# A minibinder on the strand edge of 3-dehydroquinate dehydratase

A methionine projected from a helix in the middle of this site, next to an exposed β-strand edge. The target was 3-dehydroquinate dehydratase from an unclassified Amycolatopsis, and the binder was a 71-residue miniprotein. All structures and binding effects here were computed, and none has been tested by experiment.

Target sequence: MHVLVLQGPNLNRLGKRDPRFYGTHPLTEVTSQIDTRAGELGVKVDHVQANCEGRLIDWLQEHQDDADAIICNPAGLTNYGLSLRDALSDTGLDLAIVHLSNPLGREPWRREDVFAEIADLYLAGAGWHGYVMALDGLHVRAADRT

Starting binder: MNVTDEDVIEIAKKYPEIIAKIFIKTDGKGKGKVILVNNKEDFEGIEDKEQEKIYDVQTRIFAALTKLVSQ

Modelled complex:
Amino acid sequence: MHVLVLQGPNLNRLGKRDPRFYGTHPLTEVTSQIDTRAGELGVKVDHVQANCEGRLIDWLQEHQDDADAIICNPAGLTNYGLSLRDALSDTGLDLAIVHLSNPLGREPWRREDVFAEIADLYLAGAGWHGYVMALDGLHVRAADRT
Amino acid sequence: MNVTDEDVIEIAKKYPEIIAKIFIKTDGKGKGKVILVNNKEDFEGIEDKEQEKIYDVQTRIFAALTKLVSQ
Repeated sequence: MHVLVLQGPNLNRLGKRDPRFYGTHPLTEVTSQIDTRAGELGVKVDHVQANCEGRLIDWLQEHQDDADAIICNPAGLTNYGLSLRDALSDTGLDLAIVHLSNPLGREPWRREDVFAEIADLYLAGAGWHGYVMALDGLHVRAADRT
Repeated sequence: MNVTDEDVIEIAKKYPEIIAKIFIKTDGKGKGKVILVNNKEDFEGIEDKEQEKIYDVQTRIFAALTKLVSQ
């Protein structure tokens, strides 16, 4: 099984914020946790992080033919990244959408997530654990089809 | 992860509002989405070790629900 992990804008800045108020793990710790769980499951994982929607799309299109599933944290693209949303949907691959925090705790007009509709699995507010939950879920889903 | 049925029951009894945030959304035609949406406020005041236990239980529930909707 091969899973692609897409990390949207500014996620490379995780762990560079003041941990006293916004305690977050650096992206390298997040990718390490994903890789550790992938090794336990016998899953191959490739990661990308980009601050440009077009770079995420190009990378996805370069790798999608060898992949079985996608984990995507769209980050700042959540409310408007329709090009990435369409590119993800066009793969026909199983899709988990992950957010580190939960946008549903915000006012209703700020809760629009253009990726939620196309997700098979949706996880928000579990921090880096959300990626591990997504990986486990996609692995179970793939096993049921084979 | 070495999460037992007893661990799931214990966490669900202690933190029902957290466990209630893991669910299936279905259109009645067979395939469903599995959704987890944690509220930050529900985790405030819980020690890090206990939070890790909660995440382990959530992982098991999420995987079980994913298996259910994939059949």

The binder's second strand paired with target residues D120 to A124, while its third helix lay across the methionine, M133, and nearby L121 and L123. Each step made substitutions in the binder and was compared with the reference, the best design so far. Substitutions were carried forward only when a variant became the new reference.

## The paired strand and its neighbors

Step 1 was L36V+N39L. Binder L36 paired its backbone with target Y122 and A124 and rested its side chain on L123 and M133, while N39, in the following loop, hydrogen-bonded to target N102. The variant was predicted to be a far poorer binder than the reference. No reliable bound arrangement emerged, so contacts could not explain the loss or assign it to either substitution.

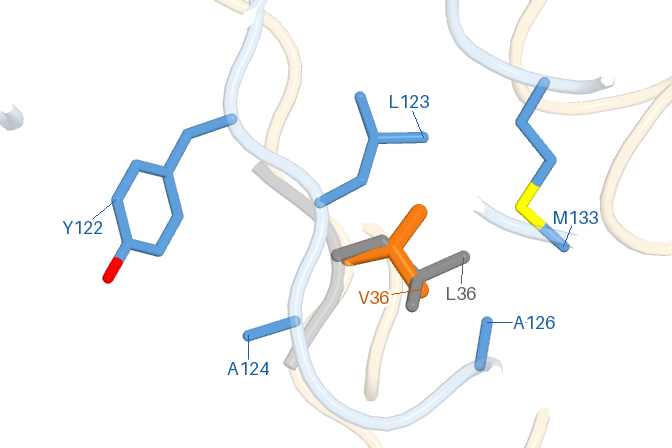
L36V near target Y122, L123, A124 and M133, with the old side chain gray, the new one orange and target residues blue. The close-ups each come from a single predicted structure, whose polar contacts are dashed; a bond that most other predictions lack is treated as absent in the text.

Step 2 was N38L+T66V. Loop residue N38 hydrogen-bonded with target N102, A124 and G125, and T66, on the third helix, touched target L121 and G137. The model suggested that affinity stayed about where it was. L38 kept only the backbone pairing with A124 among those bonds but lay against G125 and A126, and V66 also reached R141. Added packing may have offset the lost hydrogen bonds.

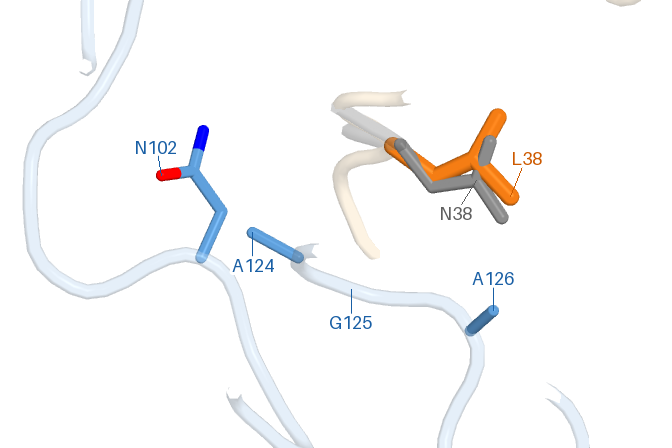
N38L beside target N102, A124, G125 and A126.

Step 3 combined N38L, at the same loop contact, with Y55->F. Binder Y55, on the third helix, covered target A126, H129 and M133. The predicted change in binding was negligible. L38 behaved as before and F55 kept the tyrosine's partners, suggesting that the ring mattered more than its hydroxyl.

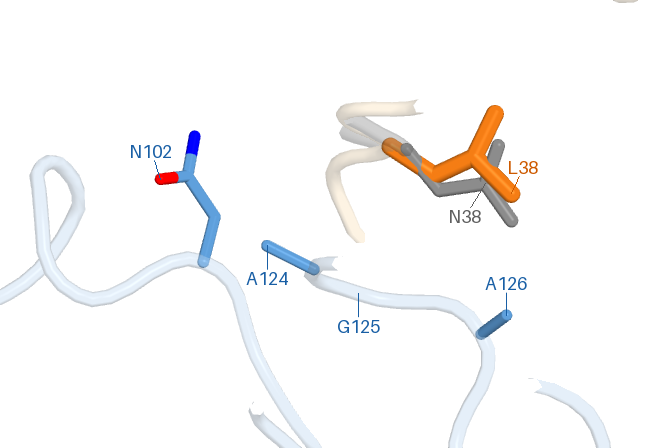
N38L with target N102, A124, G125 and A126.

Step 4, N39Y+E52D, changed the binder residues that hydrogen-bonded to target N102 and H129, respectively. Modeled binding was essentially unaffected. Y39 only grazed N102 and L104, and the shorter D52 hardly reached H129. Neither hydrogen bond appeared essential.

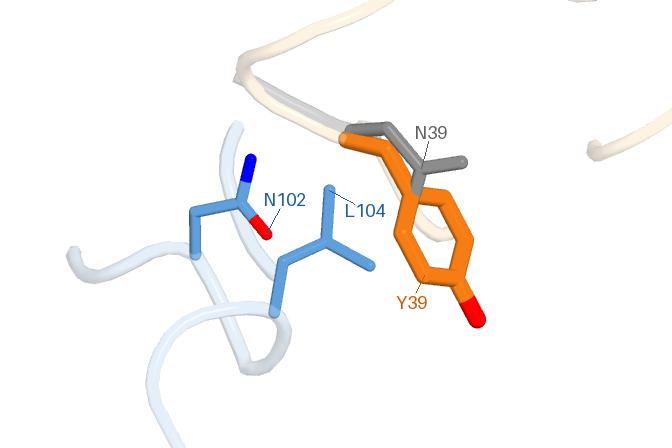
N39Y near target N102 and L104.

Step 5 was G32R+V37L, both on the paired strand. Binder G32 brushed target D120, and V37 sat against target Y122. With these substitutions the predicted interaction was reinforced, and the variant became the reference. L37 stayed on Y122, and R32 found no lasting partner. Binder K31, however, traded its proximity to the like-charged target R141 for a salt bridge with D120. That better charge pairing or leucine's larger surface could explain the gain, but neither substitution was tried alone.

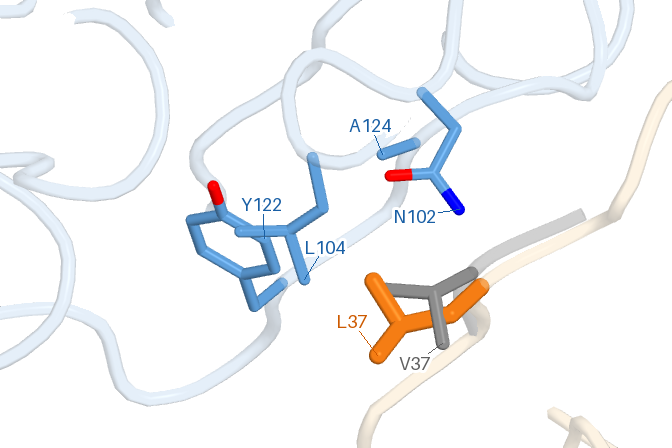
V37L among target N102, L104, Y122 and A124.

Step 6 was L36V+N38L. In the new reference, binder L36 still touched target L123 and M133, and N38 bonded to N102 and A124. In this variant, the modeled interaction was weakened. V36 kept its backbone pairing but lost M133, while L38 again exchanged N102 for A126. Since N38L had been tolerated in other pairs, valine's shorter reach was the likelier cause.

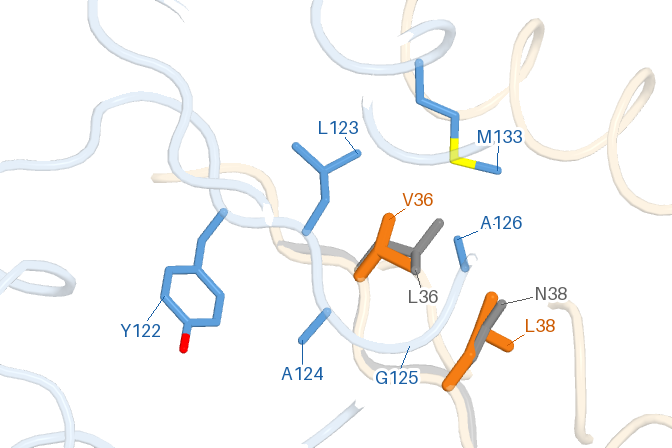
L36V and N38L along target Y122 to A126, with M133.

Step 7 was K31E+L36V, altering the binder's salt bridge to target D120 and its contact with L123 and M133. The result was likely a poorer binder than the reference. E31 placed a negative charge near D120, V36 again fell short of M133, and binder Y55 lost M133 too. Repulsion and thinner packing could both have contributed.

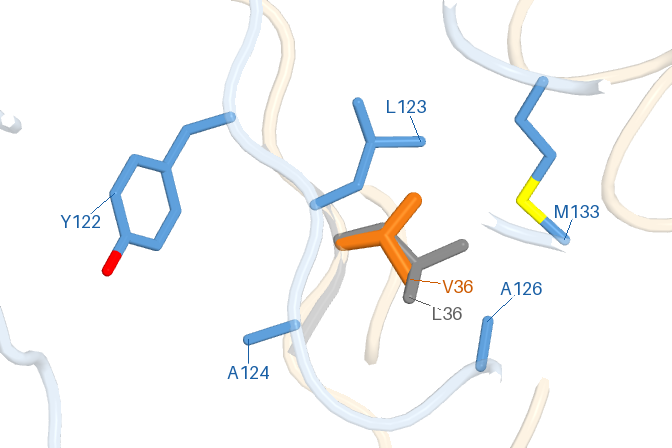
L36V near target Y122, L123, A124 and M133.

Step 8 applied N38L+T66V to the current reference, where binder N38 met target N102, A124 and G125, and T66 met L121 and G137. The model again left affinity about where it was. L38 gave up N102 and gained A126, and V66 added R141, much the same exchange as in step 2.

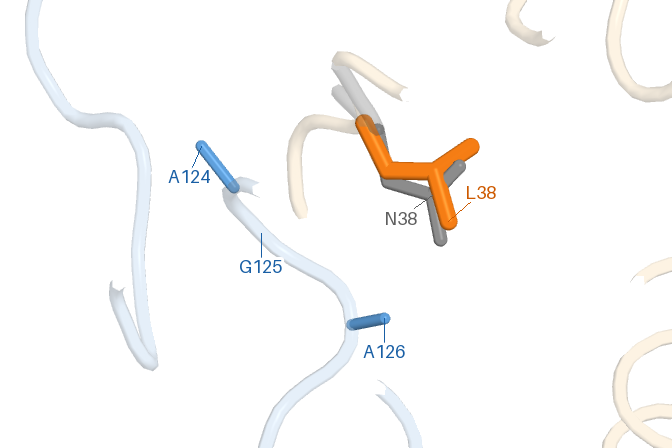
N38L against target A124, G125 and A126.

## The hydrophobic patch

Step 9 was Y55R+F62Y, both on the third helix. Binder Y55 covered target A126, H129 and M133, and F62 lay on L121, L123 and M133. The predicted change in binding was a large decrease. Both new residues lost M133, and binder E52 lost its bond to H129, although Y62 gained a hydrogen bond to the backbone of target Y122. Putting a charge and a hydroxyl at this greasy patch probably cost more than that bond returned.

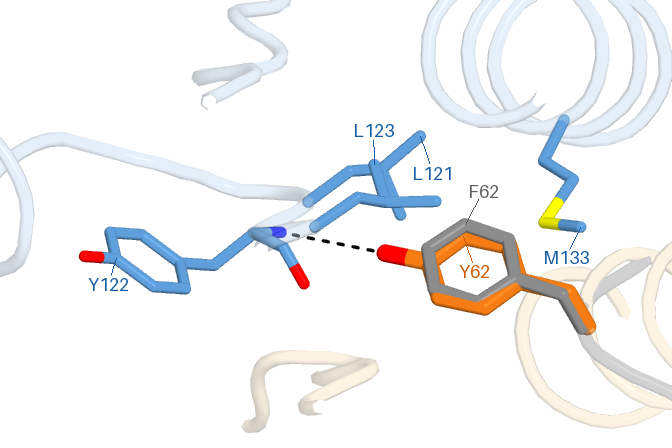
F62Y beside target L121, Y122, L123 and M133.

Step 10, N38Y+F62L, replaced the binder's loop contact with target N102 and its ring on L121, L123 and M133. Predicted binding suffered. Y38 made the contacts seen with leucine there, while L62 kept L121 and M133 but missed L123. The smaller side chain at 62 may have underfilled the patch, though the tyrosine could have shared the blame.

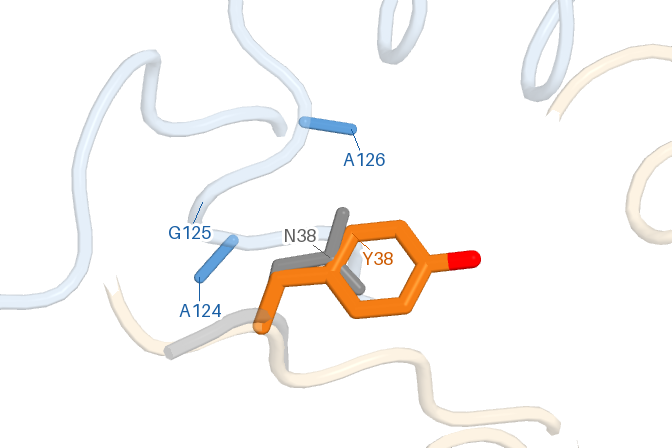
N38Y next to target A124, G125 and A126.

## The strand and helix at the patch's margins

Step 11 was V34E+K40W. Binder V34 paired its backbone with target D120 and Y122 and touched L121, whereas loop residue K40 only skimmed target R20. These substitutions severely undermined the modeled interaction. E34 kept the pairing but lost L121, and binder Q58 and T59 lost target M133 and D136, respectively. W40 settled against R20. A carboxylate probably suited neither greasy L121 nor acidic D120, although the tryptophan's effect was not separated.

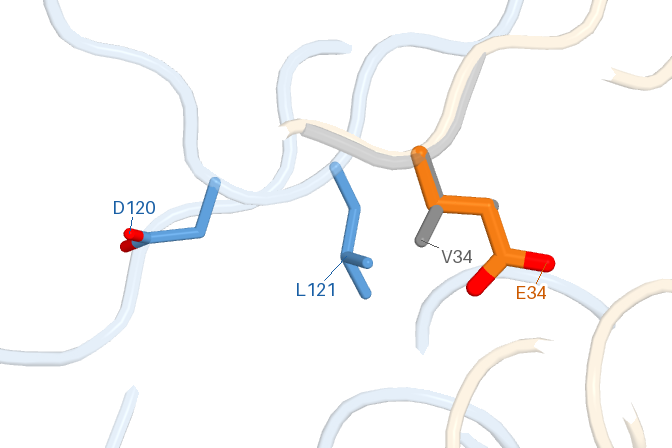
V34E by target D120 and L121.

Step 12 was Y55F+K67E, where the binder's tyrosine covered target A126, H129 and M133 and its lysine touched V140. In this variant, the predicted interaction was preserved. F55 again retained the ring's contacts. E67 stayed on V140 but approached the like-charged D144, apparently at little cost, perhaps because water screened the charges.

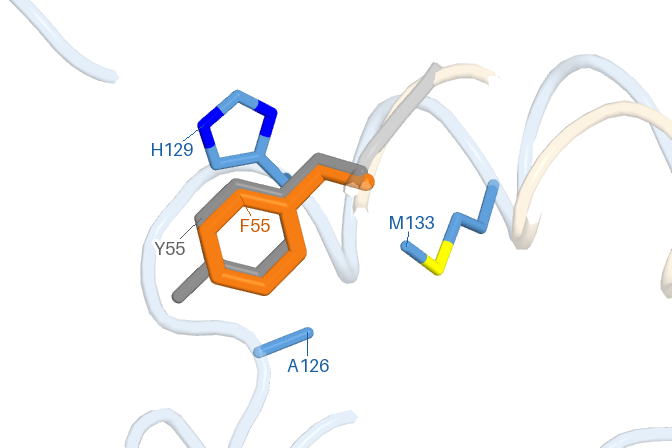
Y55F over target A126, H129 and M133.

Step 13 was V34A+L36I, at the strand residues that touched target L121 and the L123 and M133 pair, respectively. This was likely a poorer binder than the reference. A34 lost L121 and its backbone bond to D120, while I36 kept all of leucine's partners. The contacts pointed toward the alanine, although isoleucine's different shape might also have mattered.

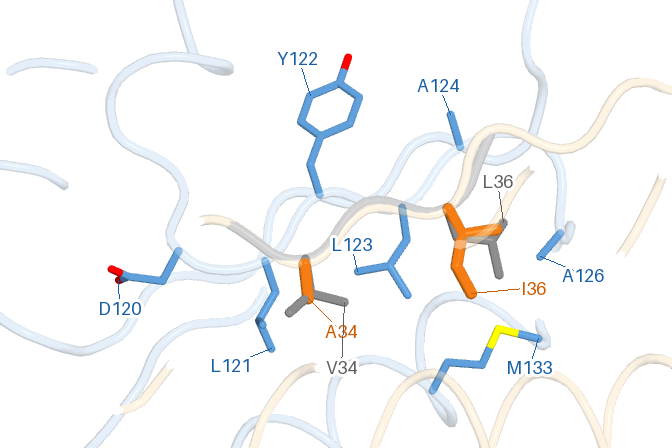
L36I and V34A along target D120 to A124, with M133.

Step 14 was Q58M+S70W on the third helix. Binder Q58 touched target M133, and S70 lay against R141 and D144. The model put affinity lower than before. M58 stayed on M133, W70 touched D120 and R141 but not D144, and binder E52 lost its bond to H129. A bulky ring may have fitted this charged rim poorly, but the contacts gave no clear cause.

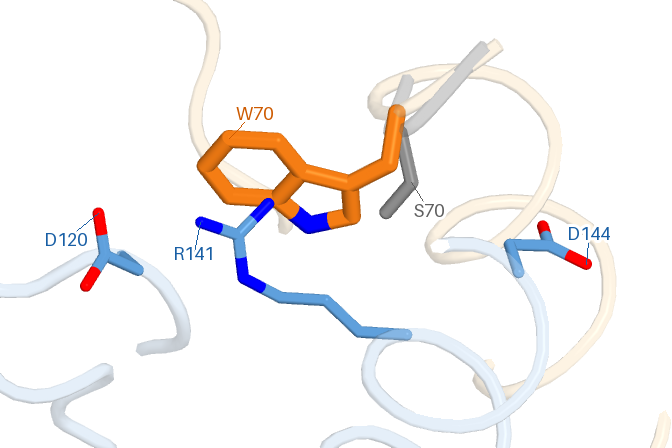
S70W among target D120, R141 and D144.

## Around L121, L123 and M133

Step 15 was N38H+F62M, changing the binder asparagine that bonded to target N102 and the phenylalanine spanning L121, L123 and M133. The computed change in binding was a steep decrease. H38 made the same contacts as the other replacements at 38, but M62 retained only L123. A flexible chain probably could not cover the patch as the broad ring had.

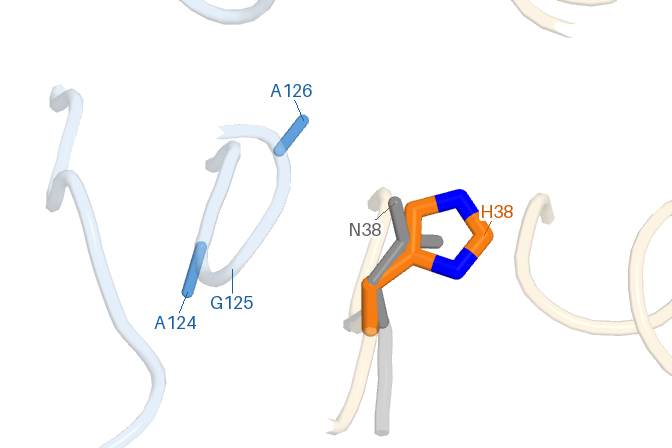
N38H beside target A124, G125 and A126.

Step 16 was L36F+L37M. Binder L36 faced target L123 and M133, and L37 rested on Y122. Modeled binding suffered badly. F36 kept its partners and added A126, while M37 left Y122 and only grazed N102 and A124. Crowding by the ring or lost packing on Y122 might have been responsible, and the extra contact did not rescue the design.

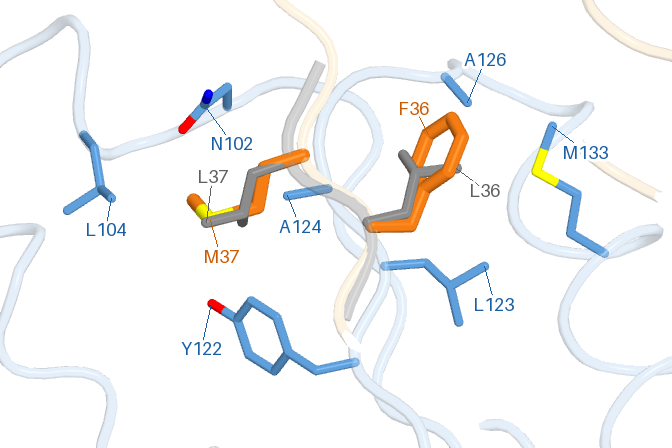
L36F and L37M near target N102, Y122, L123, A126 and M133.

Step 17 was M1Q+Y55I. Binder M1 made glancing contact with target R37, and Y55 covered target A126, H129 and M133. The substitutions undermined the predicted interaction. Q1 remained marginal, while I55 lost A126, and binder E52, Q58 and T59 lost H129, M133 and D136, respectively. Without a ring at 55, the helix may have seated less well.

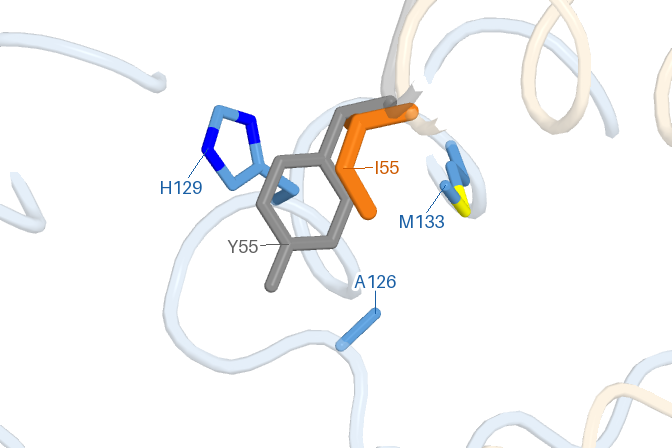
Y55I near target A126, H129 and M133.

Step 18 was K13E+T66V. Binder K13, on the first helix, had no lasting target contact, and T66 touched target L121 and G137. In this variant, the predicted interaction was strengthened, and it became the reference. E13 stayed clear of the target, while V66 added V140 and R141. Swapping a hydroxyl for a methyl plausibly suited this largely nonpolar spot. Yet T66V had brought no gain alongside N38L, and K13E might have acted through overall charge or the fold, so the credit remained shared.

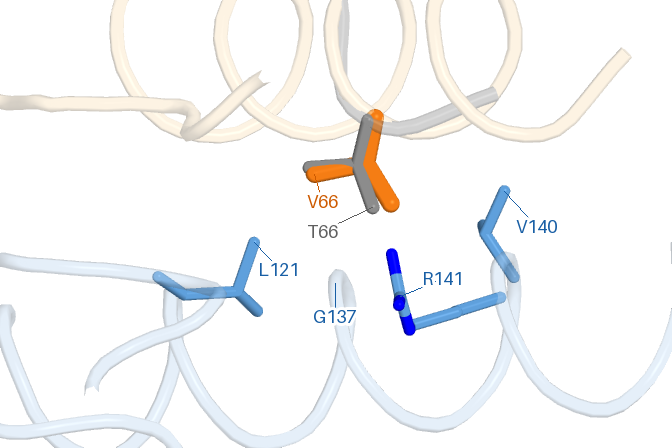
T66V among target L121, G137, V140 and R141.

## The interface as a whole

The best design carried K13E+G32R+V37L+T66V. It was predicted to bind better than the starting binder, with a confidently modeled interface.

Final binder: MNVTDEDVIEIAEKYPEIIAKIFIKTDGKGKRKVILLNNKEDFEGIEDKEQEKIYDVQTRIFAALVKLVSQ

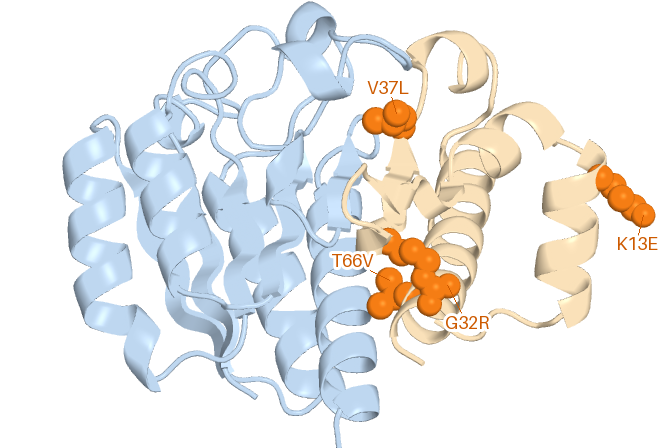
The final complex, with the target pale blue, the binder pale orange and side chains that differ from the start as orange spheres.

Because substitutions came in pairs, the preferences at single positions were inferences. The predictions favored a binder strand paired through positions 34, 36 and 38 with target D120, Y122 and A124, together with close hydrophobic cover of target L121, L123 and M133. On the binder's strand, that meant valine at 34, leucine at 36 and an aliphatic residue such as leucine at 37. On its helix, it meant tyrosine or phenylalanine at 55, phenylalanine at 62 and a small residue such as valine at 66. Lysine at 31 complemented target D120. The binder's polar contacts at 38, 39 and 52 and its charge at 67 seemed more forgiving.

The predictions disfavored variants with a smaller, larger or differently branched residue at binder position 36, alanine or glutamate at 34, a non-aromatic residue at 55, or any replacement tried at 62. Glutamate at 31 and tryptophan at 70 also appeared only in designs predicted to bind less well. Above all, the models favored well-fitting nonpolar side chains, free of added charge, over the patch around target M133.